# Designing an antibody Fv against an HTH arsR-type domain-containing protein

The target, an HTH arsR-type domain-containing protein: MENDYKALTNSAELLKVLAHPVRLCIVRGLLDNGGCNVTFMQNCLDMPQSTISQHLQKLRSVGIIEGERNGLEINYRVVNNKVEKIIKALEI

The starting Fv, with its heavy and light chains each numbered sequentially: VH: QVQLQQWGAGLLKPSETLSLTCAVYGGSIDNYRWSWIRQPPGKGLEWIGEIAPGVYENYNPSLKSRVTMSVDTSKNQFSLKVSSVTAADTAVYFCARKDLRRNGMDVWGKGTTVTVSS VL: QSVLTQPPSASGTPGQRVSISCSGSSSNIAYLFVWWYQQLPGTAPKLLIFLTKRRPSGVPDRFSGSKSGTSASLAISGLRSEDEADYYCAARDFSLRANVFGTGTKVTVL

Predicted complex (target, then binder):
């Protein structure tokens, strides 16, 4: 076994952030719709905006999603091709 | 840069199956979505569908029952089939690349004219 | 019947500003991103605007996109003869689970 496990830090952090049912649901929904805003996520997930924003910040922090501001709203999309493959592999 | 070259039979009889292929040069078919779009003579653009190899397929609901898309990763190609064609399927057919960041069709083939005879 | 409706034509003289509207709904434009495609005569479409307002490299800044409510707009400032083309808006409609193109607008430079 190679001892280069420190090279796996970014991949491990990616998986750690995905390891949450709400964040998996958010990522799956963003992939299905090609993007979405926070109001839509609130309605679909039945959660407060502050809770949704915390999950979005975690997803953004590891480069899974990006936001695009249009007026008073921010539209989010998945920008990580590995995440799309992971979601498919989970069959969810 | 990435280029798309497309080909297929241009003249069909009613009830035949339309079959088109698009080859990707200067880049990999992985990590992108691949689209087909058509344009009847003198008319606007119609989205047919998109595919990401092993991950995702999505088709225009009005065409979904007759449309199949596939990817051959070993040849770096993707294909469109439209079954049971009629004169309404006469159009120029384009293939296109779509990436996740722009989420738009940023590279297009030159088009293939398909005519369905009466 | 069309999901995204555009005026069939628009015109202007060189140097003028031309705007093209794209009318949609809450299931597409009001909620998601808008793209614009330019199709010069006899050619394939080209991505002109993505994510509602962004320009690809090589697209001049005289092209701009915006949206408000259920409508989007493409503006061409400083109109030039080479801008004579068909322009299509596009969006994802989440109710149809499909990408849709607008009806198209032919821009004529007088």
């Amino acid at each position: 076994m190679e001892n280069d496990y420190k090279a796996l830090t970014n991949s491990a952090e990616l998986l750690k952030v995905l390891a949450h049912p709400v964040r998996l649901c958010i990522v799956r929904g963003l992939l299905d719709n090609g993007g979405c805003n926070v109001t839509f996520m609130q309605n679909c997930l039945d959660m407060p905006q502050s809770t949704i924003s915390q999950h979005l910040q975690k997803l953004r922090s590891v480069g899974i999603i990006e936001g695009e501001r249009n007026g008073l709203e921010i539209n989010y999309r998945v920008v990580n091709n590995k995440v799309e493959k992971i979601i498919k592999a989970l069959e969810i | 840069q990435v280029q798309l070259q497309q080909w297929g039979a241009g003249l069909l009889k009613p009830s035949e199956t339309l079959s088109l292929t698009c080859a990707v040069y200067g880049g990999s078919i992985d990590n992108y979505r691949w689209s087909w779009i058509r344009q009847p003579p003198g008319k606007g653009l119609e989205w047919i569908g998109e595919i990401a190899p092993g991950v995702y397929e999505n088709y225009n609901p009005s065409l979904k029952s007759r449309v199949t898309m596939s990817v051959d990763t070993s040849k770096n190609q993707f294909s469109l089939k439209v079954s049971s064609v009629t004169a309404a399927d006469t159009a120029v057919y384009f293939c296109a690349r779509k990436d996740l960041r722009r989420n738009g069709m940023d590279v297009w083939g030159k088009g293939t004219t398909v005519t369905v005879s009466s | 019947q069309s999901v995204l409706t555009q005026p069939p034509s628009a015109s202007g003289t060189p140097g003028q500003r031309v705007s093209i509207s794209c009318s949609g709904s809450s299931s597409n434009i009001a909620y998601l991103f808008v793209w614009w495609y330019q199709q010069l005569p006899g050619t394939a479409p080209k991505l002109l605007i993505f994510l509602t307002k962004r320009r690809p490299s090589g697209v001049p800044d005289r092209f701009s996109g915006s949206k408000s409510g259920t409508s989007a707009s493409l503006a061409i400032s400083g109109l030039r003869s080479e801008d004579e083309a068909d322009y299509y808006c596009a969006a994802r409609d989440f109710s149809l689970r499909a990408n849709v193109f607008g009806t198209g607008t032919k821009v004529t430079v007088l």

All structures and binding effects described here are computed predictions, not measurements.

## CDR-H1 and the light-chain loops

Problem: In round 1, heavy Arg33 in CDR-H1 forms a salt bridge with target Glu84, and light Leu51 in CDR-L2 rests against target Arg77. What does heavy R33K/light L51F do?

Solution: The pair is expected to help and becomes the running best. Light Phe51 stays against target Arg77, while heavy Lys33 only grazes target Leu31 and Glu84. CDR-L1 gains hydrogen bonds to target Asn37 as some heavy-chain contacts disappear. The Fv may sit differently, but neither substitution can be credited alone.

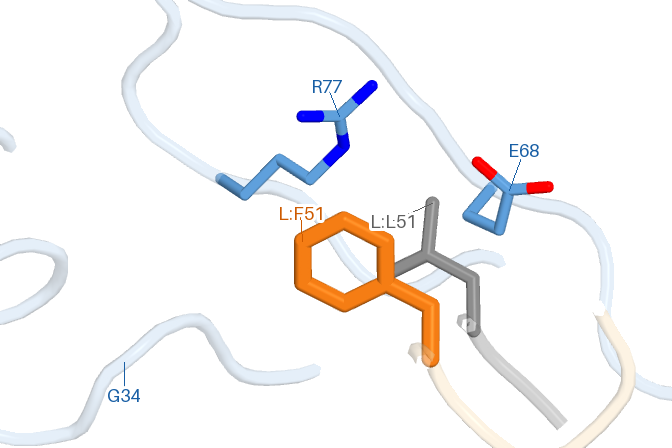
Light L51F near target Gly34, Glu68 and Arg77, with the old side chain gray, the new one orange and target residues blue. Each close-up shows one of several predicted models, with close polar atoms joined by dashes; the text goes by what most predictions agree on, which may be fewer bonds.

Problem: Light Arg54 in CDR-L2 forms a salt bridge with target Glu68 but lies near the like-charged target Arg77. What happens when round 2 reverses its charge with light R54E?

Solution: By the model, this design is far less likely to bind, and it is dropped. No reliable binding geometry emerges. Repulsion from target Glu68 probably outweighs any attraction to target Arg77.

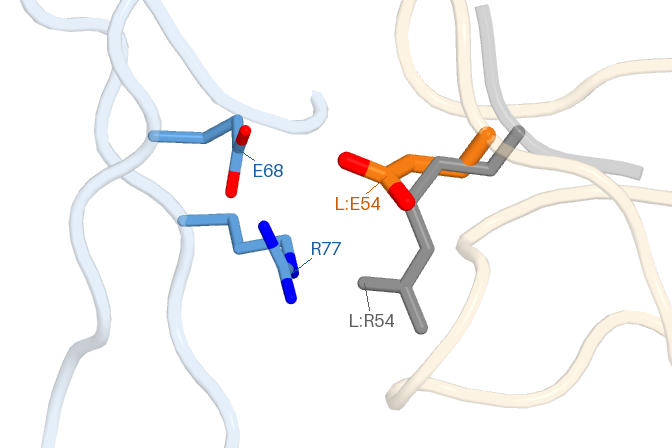
Light R54E with target Glu68 and Arg77.

Problem: In CDR-L1, the backbones of light Ala30 and Tyr31 hydrogen-bond to target Asn37, and the tyrosine also contacts target Thr39, Phe40 and Asn75. How does light A30R/Y31N fare in round 3?

Solution: It is expected to help, and both substitutions carry forward. Light Arg30 forms a salt bridge with target Glu73, while light Asn31 keeps its backbone bonds and adds a hydrogen bond to target Asn37. Either new polar contact could explain the gain.

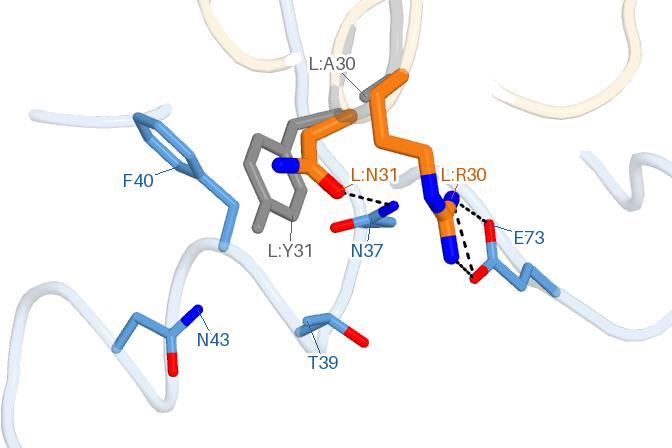
Light A30R/Y31N with target Asn37, Thr39, Phe40, Asn43 and Glu73.

## CDR-L2 and the target's strands

Problem: Light Phe51 leans on target Arg77, and light Arg54 pairs with target Glu68. What comes of light F51L/R54N in round 4?

Solution: Little change is expected, so the running best stands. Light Leu51 still meets target Arg77, and light Asn54 hydrogen-bonds to target Glu68. A regained salt bridge between heavy Arg101 and target Glu66 may help offset the one lost.

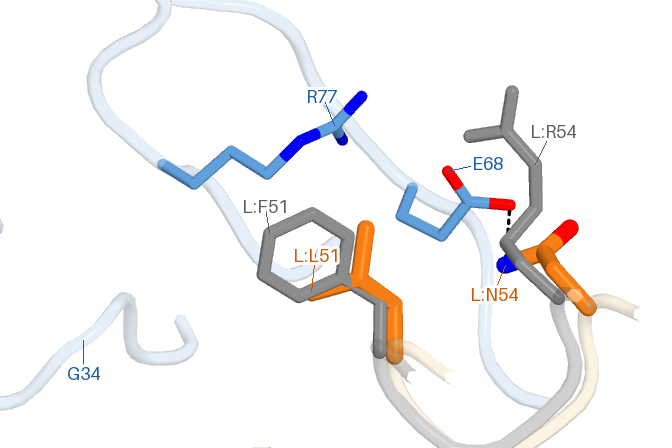
Light F51L/R54N with target Gly34, Glu68 and Arg77.

Problem: Round 5 again starts with light Phe51 against target Arg77, while light Thr52 just brushes target Asn70. What does light F51L/T52N do?

Solution: The design is more likely to bind, by the model, and becomes the running best. Light Leu51 keeps the contact, and light Asn52 only skims target Asn70 and Asn75, so local contacts explain little. The benefit may lie elsewhere, since heavy Arg101 gains bonds to target Glu66 and Arg77.

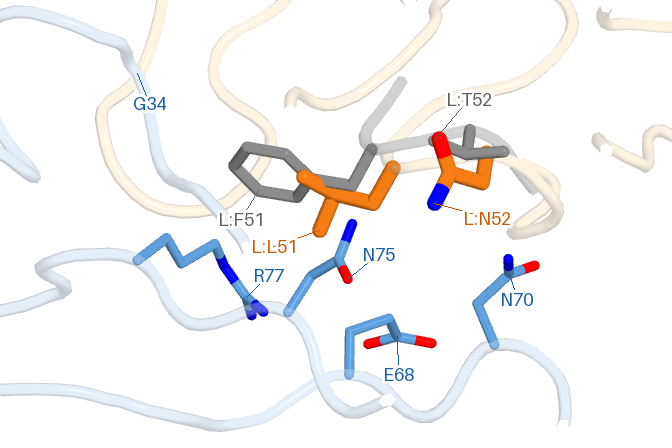
Light F51L/T52N with target Gly34, Glu68, Asn70, Asn75 and Arg77.

## The target's helices and neighbouring loops

Problem: Heavy Tyr56 in CDR-H2 scarcely reaches target Glu84, and light Leu32 in CDR-L1 lies against target Asn33 and Cys36. What follows from heavy Y56R/light L32Q in round 6?

Solution: The model finds binding about as likely, and the pair is not kept. Heavy Arg56 forms a salt bridge with target Asp32, but light Gln32 retains only target Asn33. Lost contacts with target Asn81, Lys85 and Lys88 may cancel any gain.

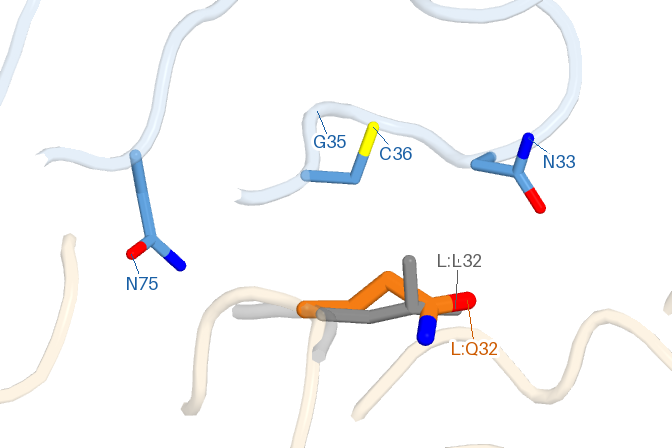
Light L32Q with target Asn33, Gly35, Cys36 and Asn75.

Problem: Light Arg30 pairs with target Glu73, and light Phe94 in CDR-L3 sits against target Phe40. How does round 7's light R30H/F94Y turn out?

Solution: It is expected to hurt and is discarded. Light His30 has a backbone hydrogen bond to target Asn37 but no salt bridge, and light Tyr94 still meets target Phe40. The lost charge or the added hydroxyl could be responsible.

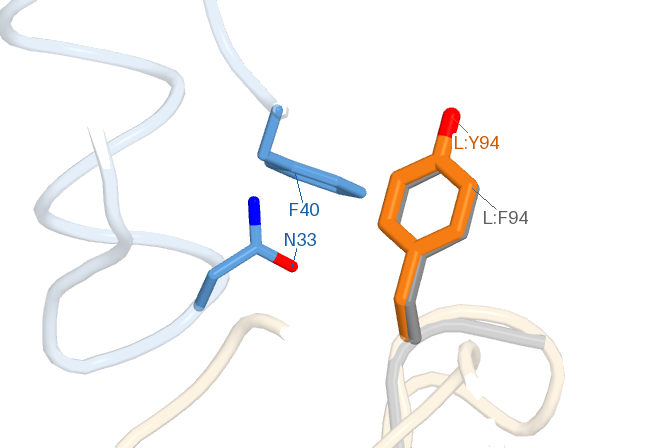
Light F94Y with target Asn33 and Phe40.

Problem: In CDR-H3, heavy Leu100 nestles along target Val78 through Asn81. Heavy Arg101 pairs with target Glu66, touches target Val79 and bonds through its backbone to target Arg77. What does heavy L100I/R101N do in round 8?

Solution: It is expected neither to help nor to hurt, leaving the running best in place. Heavy Ile100 covers the same stretch, while heavy Asn101 keeps only the backbone bond. Relief from repulsion by target Arg77 may balance the lost salt bridge.

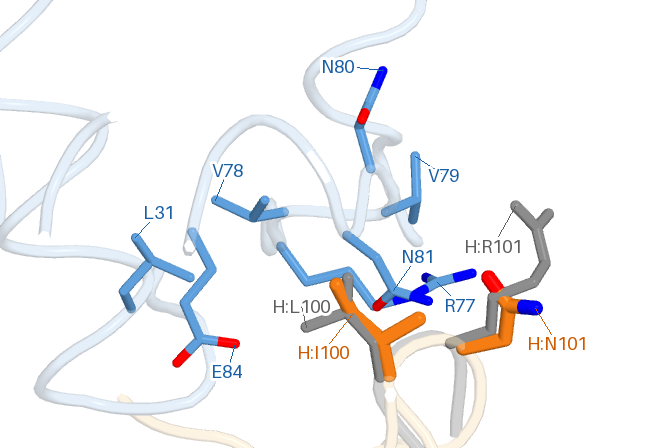
Heavy L100I/R101N with target Leu31, Arg77, Val78, Val79, Asn80, Asn81 and Glu84.

Problem: Heavy Asn31 in CDR-H1 touches target Asn81 and hydrogen-bonds to target Lys85, while heavy Leu100 lines target Val78 through Asn81. What if round 9 makes both aromatic, with heavy N31W/L100F?

Solution: Binding becomes less likely, by the model, so neither is kept. Heavy Trp31 rests on target Lys85 without the hydrogen bond, and heavy Phe100 adds target Leu31 to its contacts. Extra bulk apparently fails to repay the lost polar contact, though either ring could be the cause.

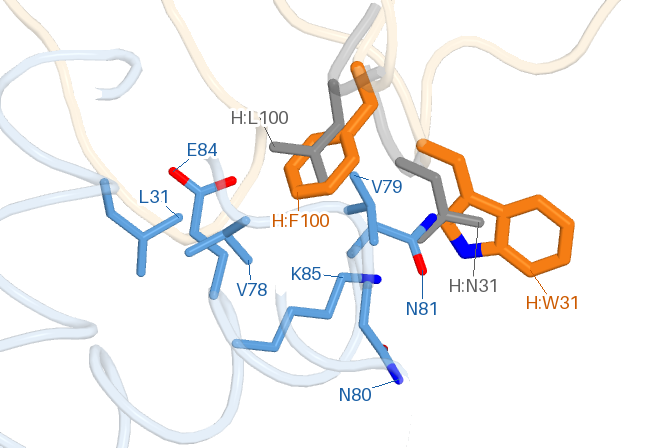
Heavy N31W/L100F with target Leu31, Val78, Val79, Asn80, Asn81, Glu84 and Lys85.

Problem: By round 10, heavy Lys33 has a salt bridge with target Glu84. Does returning to arginine with heavy K33R matter?

Solution: This single substitution is expected to help and joins the running best. Heavy Arg33 keeps the bridge, and heavy Asp30 gains one with target Lys85. Arginine's broad guanidinium group may engage the carboxylate better, which suggests that round 1 improved despite the lysine.

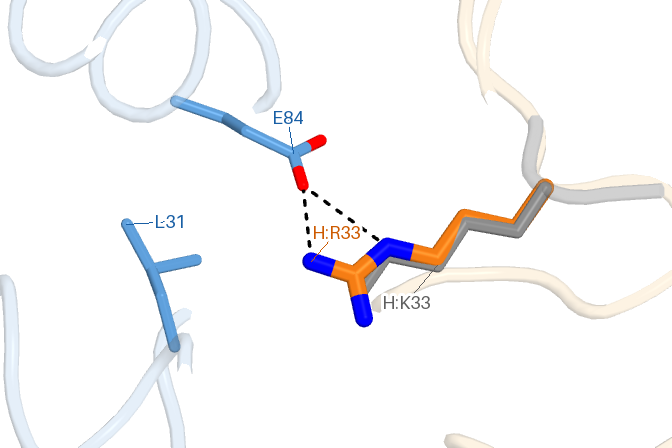
Heavy K33R with target Leu31 and Glu84.

## The light chain around target Asn37

Problem: Light Asn31 holds target Asn37 through backbone and side chain and touches target Phe40, while light Arg97 in CDR-L3 grazes target Asp32. What does light N31G/R97W bring in round 11?

Solution: The pair is expected to hurt badly and is dropped. Light Gly31 retains only the backbone bond, and light Trp97 lies against target Asp32. Lost side-chain contacts and a floppier loop are plausible causes, as is replacing a positive charge beside an acid.

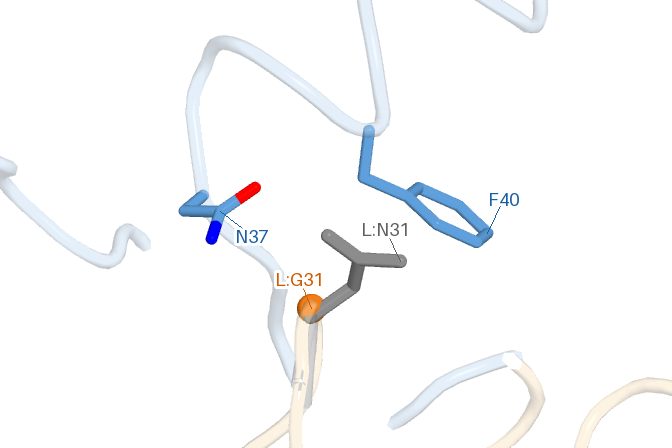
Light N31G with target Asn37 and Phe40.

Problem: Entering round 12, light Arg30 shows a backbone hydrogen bond to target Asn37 instead of its earlier salt bridge. What does light R30L do?

Solution: The design is about as likely to bind, by the model, and arginine stays. Light Leu30 makes only glancing contact with target Asn37, so a positive charge seems dispensable here.

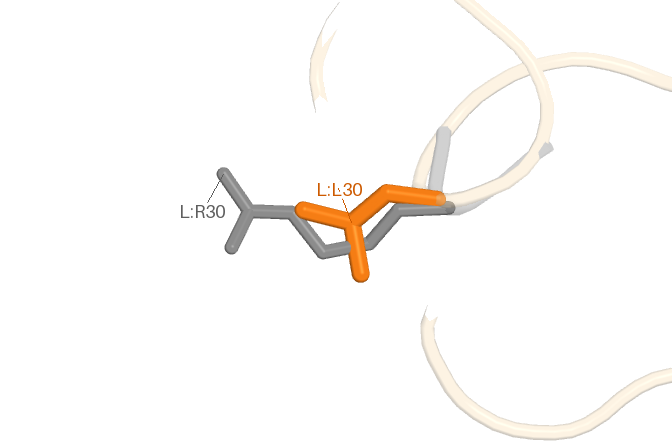
Light R30L, with no target residue close enough to be drawn.

## Charged contacts on both chains

Problem: Heavy Asp30 in CDR-H1 pairs with target Lys85, and light Leu51 rests against target Arg77. How does heavy D30E/light L51Q fare in round 13?

Solution: It is far less likely to bind, by the model, and is set aside. Heavy Glu30 hardly reaches target Lys85, while light Gln51 keeps its contact with target Arg77 and adds a hydrogen bond. A nonpolar neighbour may suit that arginine better, though the longer acid could also be costly.

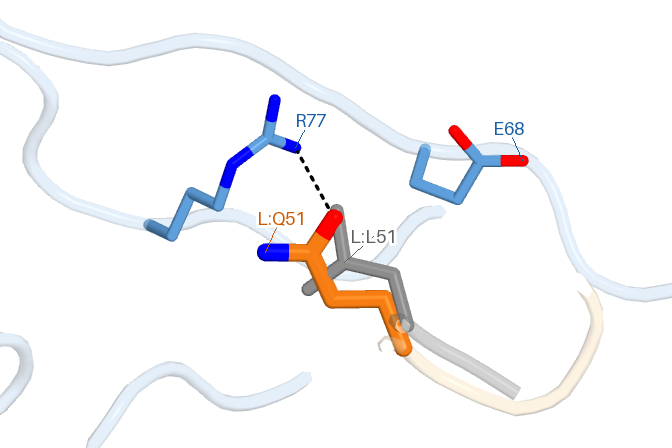
Light L51Q with target Glu68 and Arg77.

Problem: Light Arg54 pairs with target Glu68, while light Arg92 in CDR-L3 hydrogen-bonds to the backbone of target Asp32 and touches target Asn33. What does round 14's light R54Y/R92F do?

Solution: These substitutions are expected to hurt greatly, and the running best stands. Light Tyr54 hydrogen-bonds to target Glu68, and light Phe92 contacts target Asp32 and Asn33 without the hydrogen bond. Removing two positive charges beside acidic residues is a likely cause.

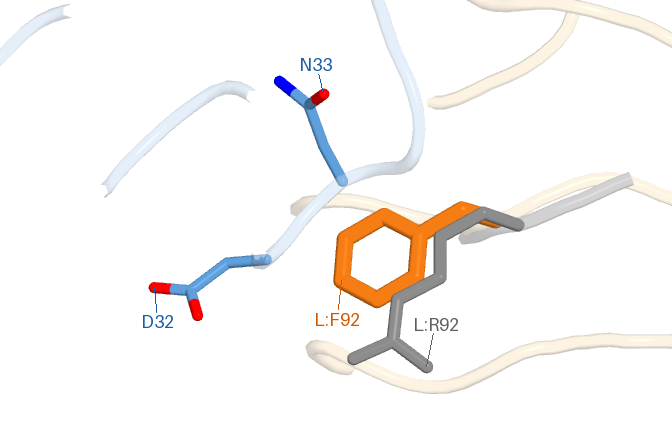
Light R92F with target Asp32 and Asn33.

Problem: Heavy Val55 in CDR-H2 touches target Glu84, and heavy Arg101 engages target Glu66, Arg77 and Val79. What results from heavy V55Y/R101D in round 15?

Solution: By the model, binding is less likely, so the pair is dropped. Heavy Tyr55 spreads across target Glu84, Lys85 and Lys88, and heavy Asp101 forms a salt bridge with target Arg77. Losing the bridges to target Glu66 and Lys85 may outweigh these gains.

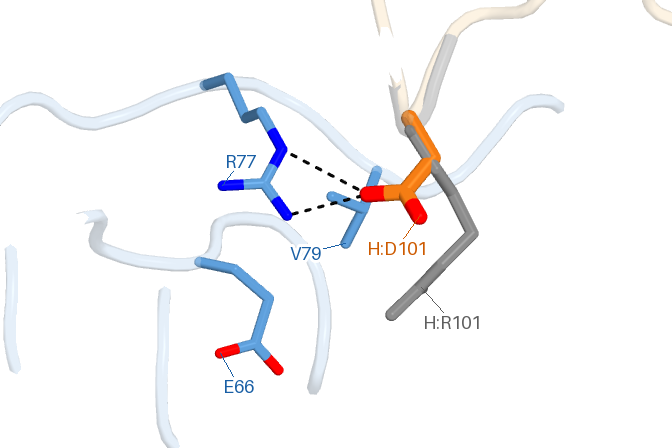
Heavy R101D with target Glu66, Arg77 and Val79.

Problem: The side chain of light Asn31 hydrogen-bonds to target Asn37, and light Arg54 pairs with target Glu68. What does light N31T/R54Q do in round 16?

Solution: It is expected to hurt severely and is not kept. Light Thr31 retains the backbone bond to target Asn37 and touches target Phe40, but loses the side-chain bond. Light Gln54 trades the salt bridge for a hydrogen bond. Either loss could contribute.

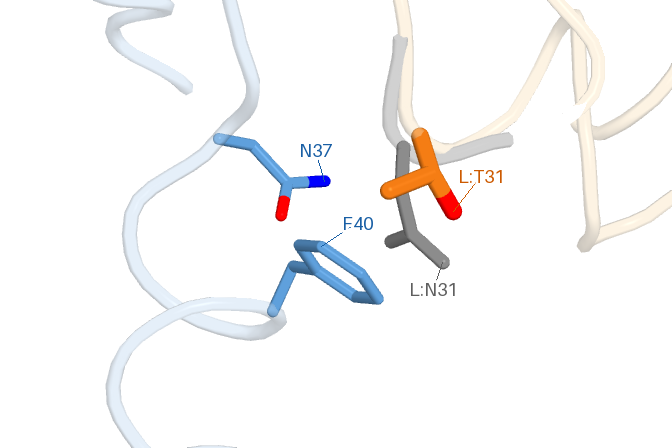
Light N31T with target Asn37 and Phe40.

Problem: Heavy Asp30 forms a salt bridge with target Lys85. What happens when round 17 removes its charge with heavy D30N?

Solution: No appreciable change is expected, and aspartate stays. Heavy Asn30 makes no lasting target contact, so the bridge seems to contribute little, and its loss alone is unlikely to explain round 13 or 15.

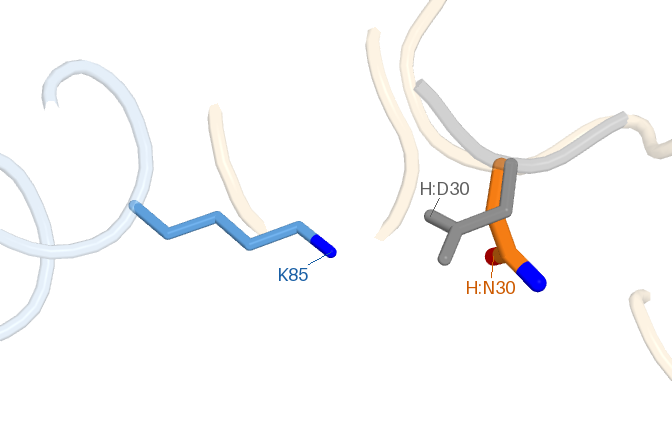
Heavy D30N with target Lys85.

## The whole interface

The best design overall comes from round 10: VH: QVQLQQWGAGLLKPSETLSLTCAVYGGSIDNYRWSWIRQPPGKGLEWIGEIAPGVYENYNPSLKSRVTMSVDTSKNQFSLKVSSVTAADTAVYFCARKDLRRNGMDVWGKGTTVTVSS VL: QSVLTQPPSASGTPGQRVSISCSGSSSNIRNLFVWWYQQLPGTAPKLLIFLNKRRPSGVPDRFSGSKSGTSASLAISGLRSEDEADYYCAARDFSLRANVFGTGTKVTVL

It carries light A30R/Y31N/T52N, with heavy Arg33 and light Leu51 restored. By the model, it is far more likely to bind than the starting Fv, and its interface is predicted with confidence.

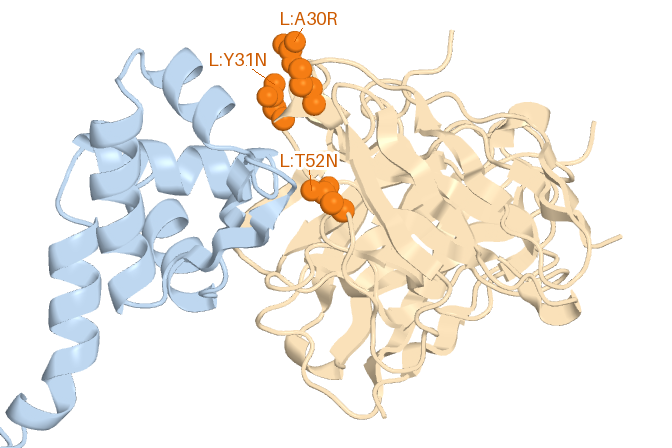
The final complex, with the target pale blue, the binder pale orange and side chains that differ from the start as orange spheres.

The predictions favor arginine facing the target's acids, most clearly heavy Arg33 at target Glu84 and light Arg54 at target Glu68. On evidence from paired substitutions, they also favor hydrogen bonding from light Asn31 to target Asn37, from light Arg92 to the backbone of target Asp32, and from heavy Asn31 to target Lys85. Nonpolar side chains appear to suit light position 51 against target Arg77, light 94 against target Phe40, and heavy 100 along target Val78 through Asn81. Position 30 on either chain seems not to need its charge.

Above all, the predictions argue against an acid at light 54. Neutral residues there are risky too, with only asparagine breaking even, and that alongside another substitution. Glycine or threonine at light 31, glutamine at light 51, and aromatic rings at light 92 or heavy 31 and 100 all occur in pairs expected to hurt.